Scientist: The target is bacterial 7,8-dihydroneopterin aldolase, with this sequence: MHYRLKNIEVPAYIGVYESEKGLAQTLLINVDFFFDANKAALSDALEDTIDYSEIEALVRKVCLREHFQLLEKLHQVLIAAIEESFPQISELSVSLEKFPFESGSIILK

The starting antibody Fv, numbered sequentially along each chain, is: VH: QVQLQESGPGLVEPSGTLSLTCAVSGGSSVSNYSWTWVRQTPGTGLEWIGEISSSGSTNYNPSLKSRVTISVDKSKNQFSLKLSSVIAADTAAYYCARAKFQYSPIDYWGQGTLVTVSS VL: DIQMTQSPSSLSASVGDRVSITCRASQNVYDEVNWYQQKPGKAPKLLINAASKLQSGVPSRVSGSGSGTDFTLTISSLQSEDFATYYCQQDLRLPLTFGQGTKVEIK

Computed backbone of the complex, before any changes:
Amino acid sequence: MHYRLKNIEVPAYIGVYESEKGLAQTLLINVDFFFDANKAALSDALEDTIDYSEIEALVRKVCLREHFQLLEKLHQVLIAAIEESFPQISELSVSLEKFPFESGSIILK
Amino acid sequence: QVQLQESGPGLVEPSGTLSLTCAVSGGSSVSNYSWTWVRQTPGTGLEWIGEISSSGSTNYNPSLKSRVTISVDKSKNQFSLKLSSVIAADTAAYYCARAKFQYSPIDYWGQGTLVTVSS
Amino acid sequence: DIQMTQSPSSLSASVGDRVSITCRASQNVYDEVNWYQQKPGKAPKLLINAASKLQSGVPSRVSGSGSGTDFTLTISSLQSEDFATYYCQQDLRLPLTFGQGTKVEIK
Repeated sequence: MHYRLKNIEVPAYIGVYESEKGLAQTLLINVDFFFDANKAALSDALEDTIDYSEIEALVRKVCLREHFQLLEKLHQVLIAAIEESFPQISELSVSLEKFPFESGSIILK
Repeated sequence: QVQLQESGPGLVEPSGTLSLTCAVSGGSSVSNYSWTWVRQTPGTGLEWIGEISSSGSTNYNPSLKSRVTISVDKSKNQFSLKLSSVIAADTAAYYCARAKFQYSPIDYWGQGTLVTVSS
Repeated sequence: DIQMTQSPSSLSASVGDRVSITCRASQNVYDEVNWYQQKPGKAPKLLINAASKLQSGVPSRVSGSGSGTDFTLTISSLQSEDFATYYCQQDLRLPLTFGQGTKVEIK
């Protein structure tokens, strides 16, 4: 089955400007992945499925624990962290949306 | 349900190496999750020692990092702690524990084992 | 290091009492605070993660609140099994750090 954690609002330390250091900015993050849910569908047991709240918790930890200058670096670190912590998922895709403008945004996918 | 059991010598001489092993059973594999050591004394309370990820990435308490090694033995479903150059202040109850990932809540704890450093 | 400071260090209470334990972080930890219960001779047990999320099997009389630097664990009506030592812990930054503990004793 394919899963999407959609529009997770995450505070992150991100950006190249000195004014951005020490201040978290809210990003919108989407996480898409495949998980073989056959066992969970048969058992109806929580322990047989992927706990998507733990994926959200990990994303939050990565975004808050250090300052990243570039969205590309944060994206790379997020991919690596999720793959390491949740080896049972595949086809992982992460999108990051930052709001550096008064209106509009930039999305890295 | 996951079960964690510490083992190792309960007495270590000063300047020696404290060496503990944690056996993981009950359906959990050391190839998943994050694996943690915490110690406790009546005077200093709970102190996080370090953690190791399923990929072997380690994080250590800076106060101990020059003396601590955490490792995984996947074939035995175990992980271990070595603390070198021990002193009396290293006398504590040592717990092995599990977290879902690094920097996450410690959701299962072993029973704990007392290690005494004395001559 | 982020210092976690609990208050009070100990308290005496009776069954049925409402008690609150506070925990202060030396830096902003957002909601990344956990609470553990420890009974004598036993390992700690996780009660609450992310400031307010109860673990499975934890009775609803136990609750957590707070964000930023100030956090509270509340037991709304103490039961005999609630007499223990409670620890807060931040898991945002290394090293992971615990409060010094709060012992809840029978009055």

Colleague: Every structure and binding effect here is a prediction, and none of these binders has been made or tested.

Scientist: What does heavy K100V+Y103H do in CDR-H3?

Colleague: Computed binding goes down. Valine still rests against target E54 but cannot form the lysine's salt bridge to it. Histidine keeps the tyrosine's backbone hydrogen bond to target K61 and its packing on K61 and R65, while light E32 stops packing against K61. The lost charge pair is a plausible cause, though neither substitution appears alone.

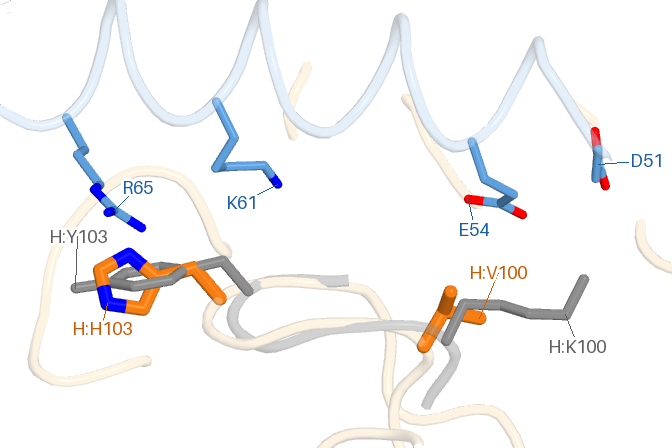
Heavy K100V+Y103H near target E54, K61 and R65, with old side chains gray, new ones orange and target residues blue. Throughout, dashed lines are the polar contacts of just the one model drawn; the text follows the consensus of the predictions, so the two can differ.

Scientist: And heavy F101E+Y103F?

Colleague: That is predicted to be very harmful, and no reliable binding pose emerges. Heavy F101 normally lies against E54, A57 and L58 on a target helix. Glutamate would put a negative charge beside an acid and two nonpolar residues, which may be the trouble, while heavy position 103 loses only a hydroxyl.

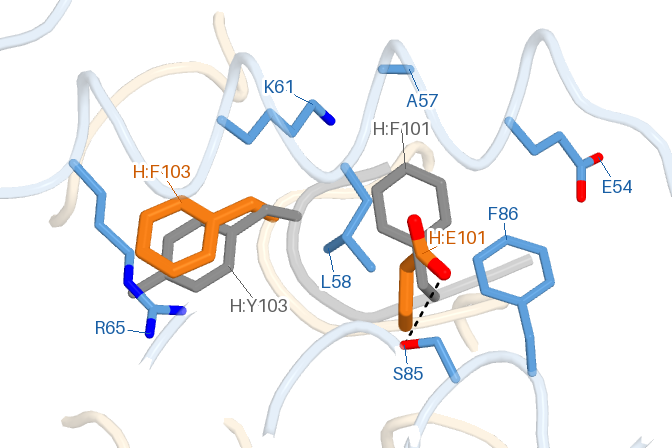
Heavy F101E+Y103F beside target E54, A57, L58, K61 and R65.

Scientist: How does light D31S+E32P fare in CDR-L1?

Colleague: It is predicted to be harmless, but brings no gain. Light D31 loses its salt bridge to target R60, and light E32 its bridges to R60 and K61, though proline still packs on K61. Packing shifts elsewhere, with heavy F101 reaching target S85 and F86, which may compensate. The starting design stays.

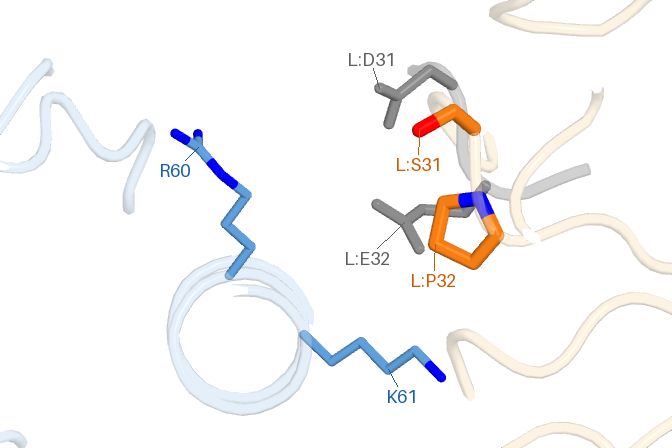
Light D31S+E32P with target R60 and K61.

Scientist: What about heavy S55G+S104R with light D91M+L92W?

Colleague: Computed binding falls steeply, leaving no trustworthy pose. Glycine removes heavy S55's hydrogen bond to target E84, and methionine removes light D91's salt bridge to target K61. Heavy arginine adds positive charge near that lysine, and tryptophan adds bulk where light L92 meets target L64. Any of these could contribute.

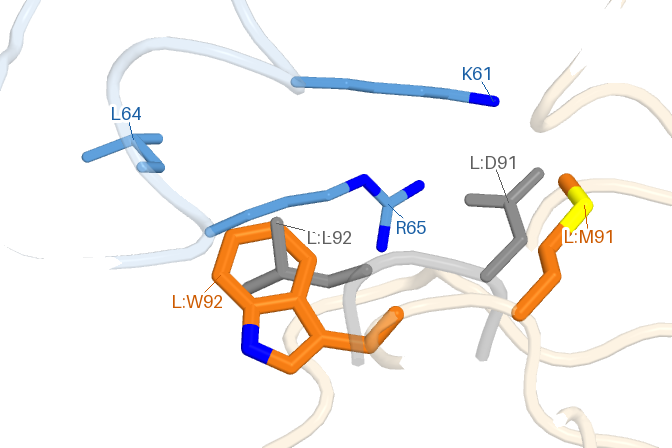
Light D91M+L92W near target K61, L64 and R65.

Scientist: Suppose the candidate is heavy S55H+Y103K.

Colleague: The pair is predicted to be severely harmful, with the binder's placement uncertain. Histidine may be too large for the spot where heavy S55, in CDR-H2, bonds to target E84. Lysine replaces the ring lying against target K61 and R65 with a flexible, charged chain. Their effects can't be separated.

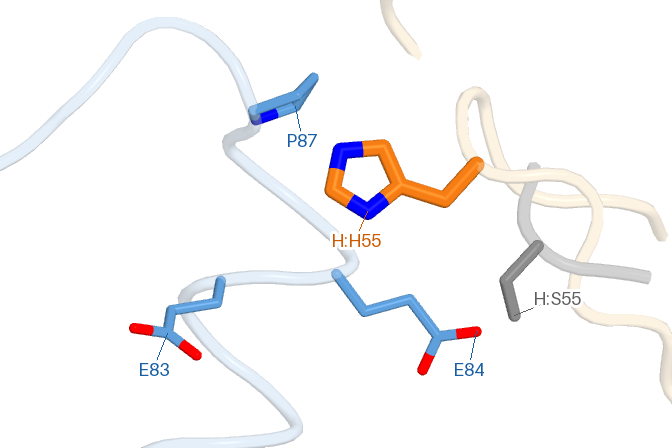
Heavy S55H near target E83, E84 and P87.

Scientist: What happens with heavy S57E and light Y30Q?

Colleague: Computed binding hardly moves, so neither is kept. Heavy S57 only grazes target E84, and glutamate finds no lasting partner. Light Q30 preserves the tyrosine's hydrogen bond to target Y13 and its packing on L64, losing P11. The ring seems dispensable in this pose.

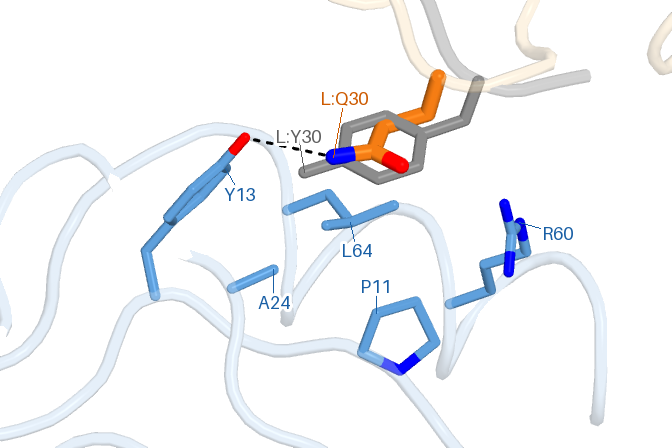
Light Y30Q among target P11, Y13, R60 and L64.

Scientist: And two threonines, heavy S57T and light D31T?

Colleague: They are predicted to be neutral and aren't retained. Heavy T57 gains a hydrogen bond to target E84, while light T31 trades the salt bridge with target R60 for a hydrogen bond. Light R93 also picks up packing on target R65. These small changes may cancel.

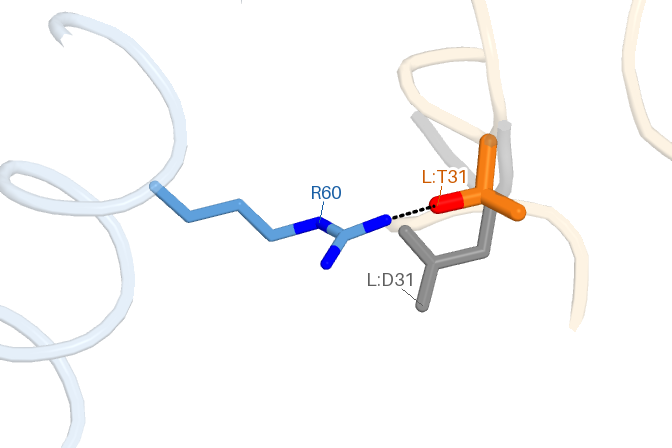
Light D31T beside target R60.

Scientist: What comes of heavy Y103R+S104Y?

Colleague: Computed binding goes up sharply, making this the best design so far. Arginine keeps the backbone hydrogen bond to target K61 and packs along K61, R65 and now V62, as its long hydrocarbon stem allows. Heavy position 104, formerly just brushing K61, hydrogen-bonds to target S85.

The whole pose shifts too. Heavy S53 and S55 release target E84, heavy F101 moves against it, light Y30 meets target R60, and light K53 forms a salt bridge with target E54. The gain may owe as much to this reseating as to either side chain.

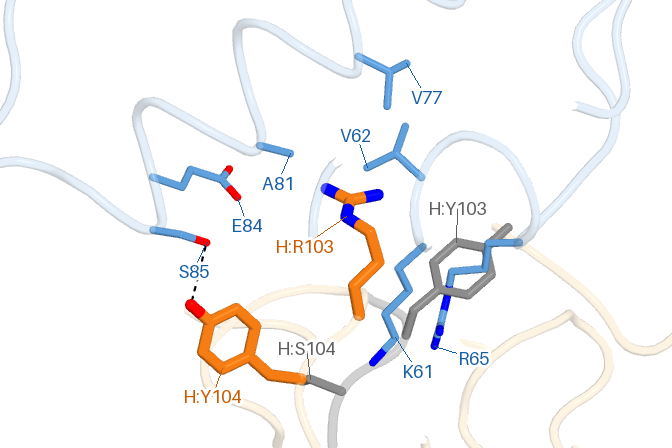
Heavy Y103R+S104Y near target K61, V62, R65 and S85, with the old binder laid onto the new pose.

Scientist: Building on that, what about heavy N59G+F101L with light Q27F+D91N?

Colleague: A large drop in computed binding follows, and the pose becomes unreliable. Heavy N59 and light Q27 only skim target E66 and Y13. Light D91, however, now forms salt bridges with target K61 and R65, which neutral asparagine cannot do, and leucine removes the heavy F101 ring from target E84. Those two are likelier suspects.

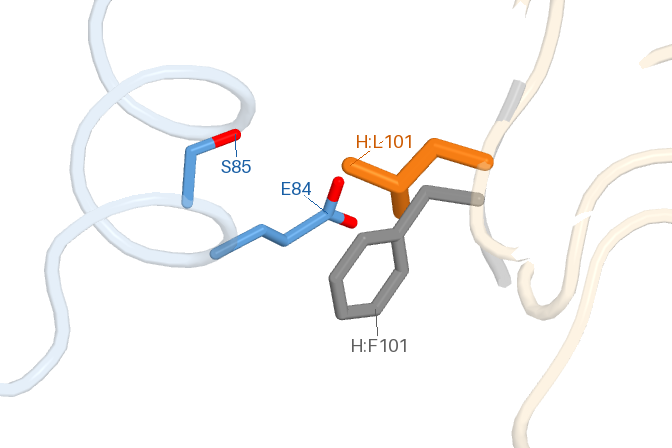
Heavy F101L near target E84 and S85, with the variant laid onto the earlier design's pose.

Scientist: How about heavy R103D with light Q27Y?

Colleague: That is predicted to be harmful. Aspartate keeps the backbone bond and packing with target K61 and even forms a salt bridge to R65, but it loses the packing on V62 and R65. Light Y27 makes no stable contact. Reach may matter more at heavy 103 than matching the nearby charge.

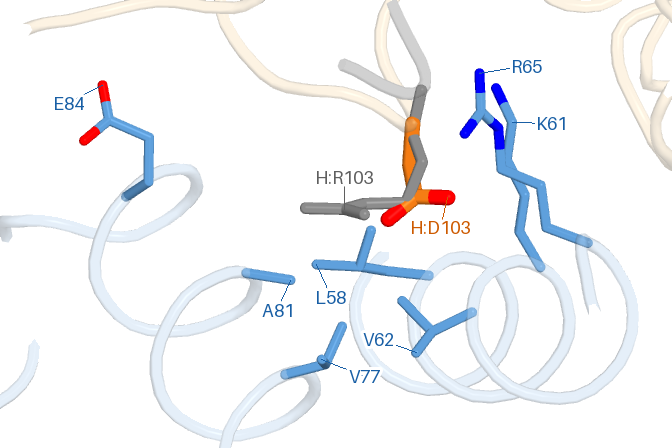
Heavy R103D among target L58, K61, V62 and R65.

Scientist: What of heavy N59Y with light R93K+L94Y+L96G?

Colleague: Computed binding goes down heavily, with no dependable pose to inspect. In CDR-L3, light R93 packs on target Y13 and hydrogen-bonds to the L64 backbone, while light L94 lies against target R65, bonding backbone to backbone. Light L96 and heavy N59 sit at the fringe, by target R65 and E66. So many changes could unsettle the loop, but none can be singled out.

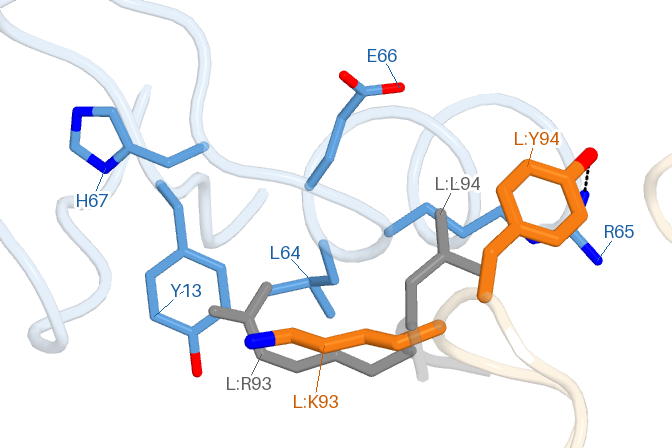
Light R93K+L94Y near target Y13, L64, R65 and E66.

Scientist: And heavy F101Y+Y104S?

Colleague: It is predicted to be strongly harmful, and the complex is too uncertain to read. Tyrosine adds a hydroxyl to the ring resting on target E84, and serine is probably too short to keep heavy Y104's bond to target S85. Either could disturb the shifted pose.

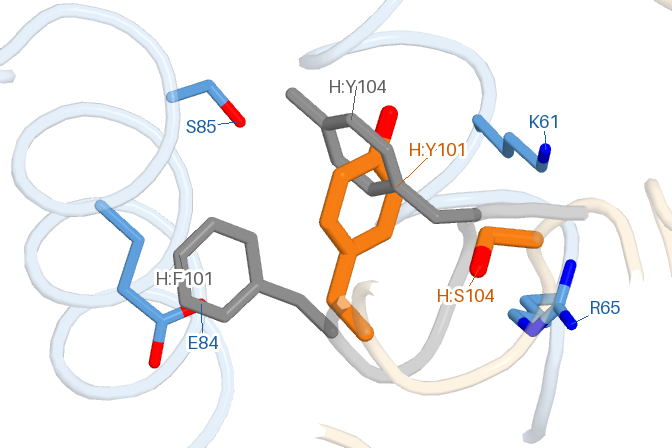
Heavy F101Y+Y104S near target E84 and S85, with the variant laid onto the earlier design's pose.

Scientist: What if two tyrosines lose their hydroxyls, in heavy Y104F and light Y30F?

Colleague: Computed binding declines. Heavy F104 touches target S85 but cannot hydrogen-bond to it, whereas light F30 packs on target R60 and L64 as before. The visible loss is the S85 bond, which suggests it helps in this design.

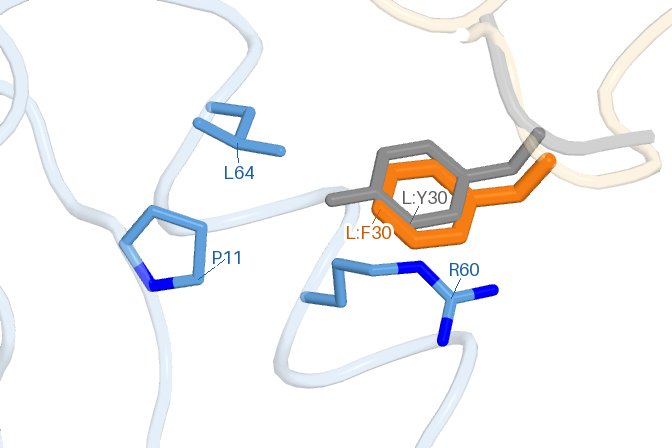
Light Y30F with target P11, R60 and L64.

Scientist: How does light R93G+L96T do?

Colleague: The prediction is that it is very harmful, with no credible pose. Glycine removes the side chain that meets target Y13 and the L64 backbone, and may loosen CDR-L3. Threonine puts a smaller, polar group where light L96 just reaches target R65.

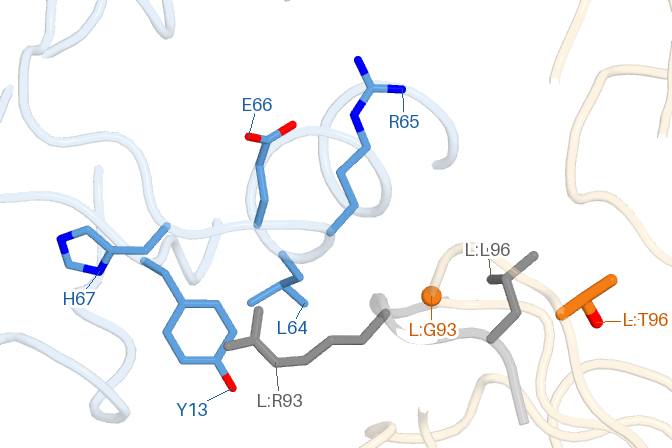
Light R93G+L96T near target Y13, L64 and R65.

Scientist: What does heavy Q102W+P105G bring?

Colleague: It is predicted to be helpful and becomes the best design so far. Heavy Q102 has no steady contact, but tryptophan settles among target L58, K61, V62, R65, V77 and A81, a largely nonpolar helical surface suited to a broad ring. Its backbone takes over the hydrogen bond to K61 from heavy R103, which moves onto target A57 and L58. Heavy position 105 stays off the target, though glycine may let the loop rearrange, so the credit belongs to the pair.

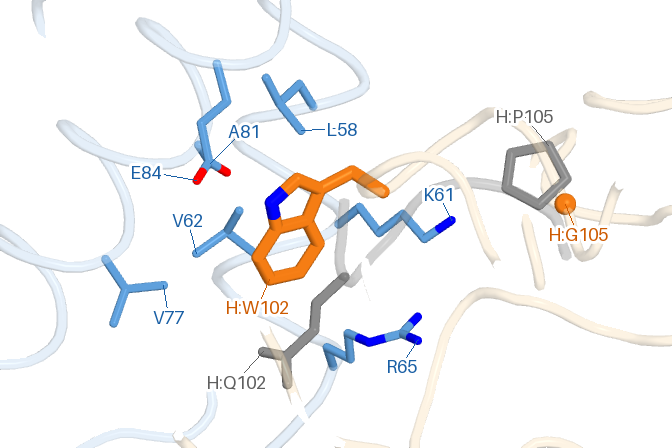
Heavy Q102W+P105G with target L58, K61, V62, R65, V77 and A81, the old binder laid onto the new pose.

Scientist: From there, what about heavy Y104S with light D31E+L94Y+L96F?

Colleague: Computed binding rises, and this is now the best design so far. Light D31 scarcely reaches target R60, but the longer glutamate forms a salt bridge. Light Y94 keeps the backbone bond and packing with target R65 and extends to E66, while light F96 also packs on R65. Light L92 gains a backbone bond to R65. In exchange, heavy E51 and light D91 lose salt bridges to it, and D91 its backbone bond to K61.

Heavy Y104 has already lost its hold on target S85, which may be why serine is tolerated. Both heavy Y104S and light L94Y appear in earlier, poorer candidates, so their surroundings evidently matter.

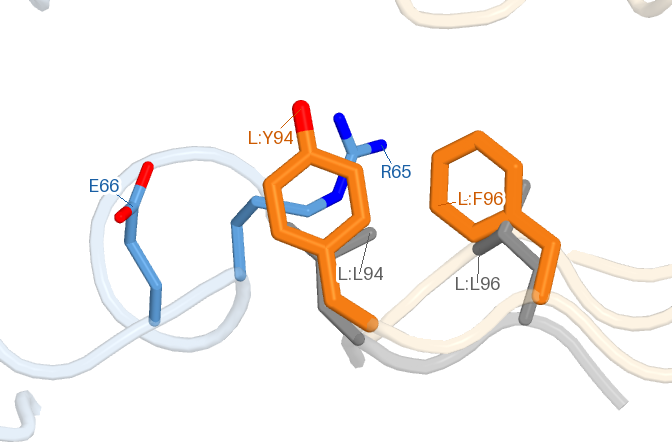
Light L94Y+L96F beside target R65 and E66.

Scientist: And heavy R103K with light R93K?

Colleague: These are predicted to be harmful, despite conserving charge. Heavy R103 by now forms a salt bridge with target E54 and packs on A57 and L58, while lysine loses these and lies against S85. Light K93 packs on and hydrogen-bonds to target Y13 but lets go of the L64 backbone. Arginine's broader, more versatile tip may matter at either position.

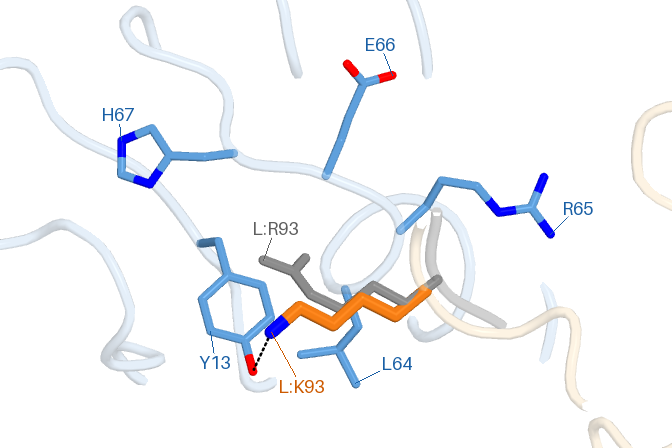
Light R93K near target Y13, L64 and R65.

Scientist: Which design comes out best overall?

Colleague: The one carrying heavy Q102W+Y103R+P105G and light D31E+L94Y+L96F, with heavy 104 back to serine. Its computed binding is far above the start's, and its interface is confidently predicted. Its sequence is: VH: QVQLQESGPGLVEPSGTLSLTCAVSGGSSVSNYSWTWVRQTPGTGLEWIGEISSSGSTNYNPSLKSRVTISVDKSKNQFSLKLSSVIAADTAAYYCARAKFWRSGIDYWGQGTLVTVSS VL: DIQMTQSPSSLSASVGDRVSITCRASQNVYEEVNWYQQKPGKAPKLLINAASKLQSGVPSRVSGSGSGTDFTLTISSLQSEDFATYYCQQDLRYPFTFGQGTKVEIK

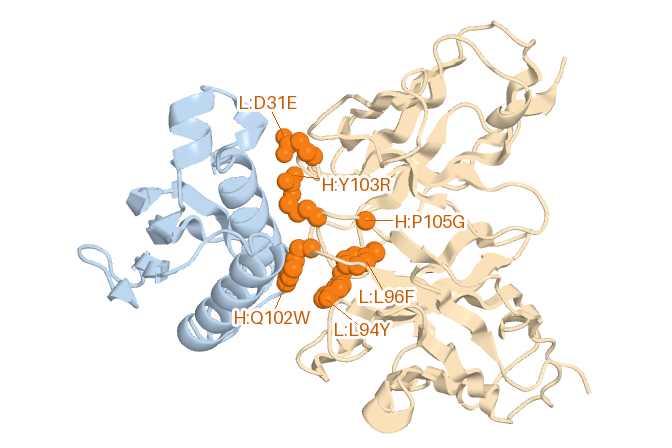
The final complex, with the target pale blue, the binder pale orange and side chains that differ from the start as orange spheres.

Scientist: So what does this target want from a binder?

Colleague: The predictions favor a large aromatic at heavy 102, covering the patch around target L58, V62, V77 and A81. It is flanked by phenylalanine at heavy 101 against target E84 and arginine at heavy 103 reaching target E54, which light K53 also pairs with. On the light chain they favor acids at 31, 32 and 91 facing target R60 and K61, and aromatics at 94 and 96 against target R65. Light Y30 and L92 cover target L64, and arginine at light 93 bonds to its backbone.

Candidates that replace heavy F101, neutralize light D91, replace light R93, or put lysine or aspartate at heavy 103 all lose computed binding. Each carries other substitutions too, so these are changes to avoid on circumstantial evidence. Extra polar contacts alone offer no assured gain, and the predicted improvements all come with new packing.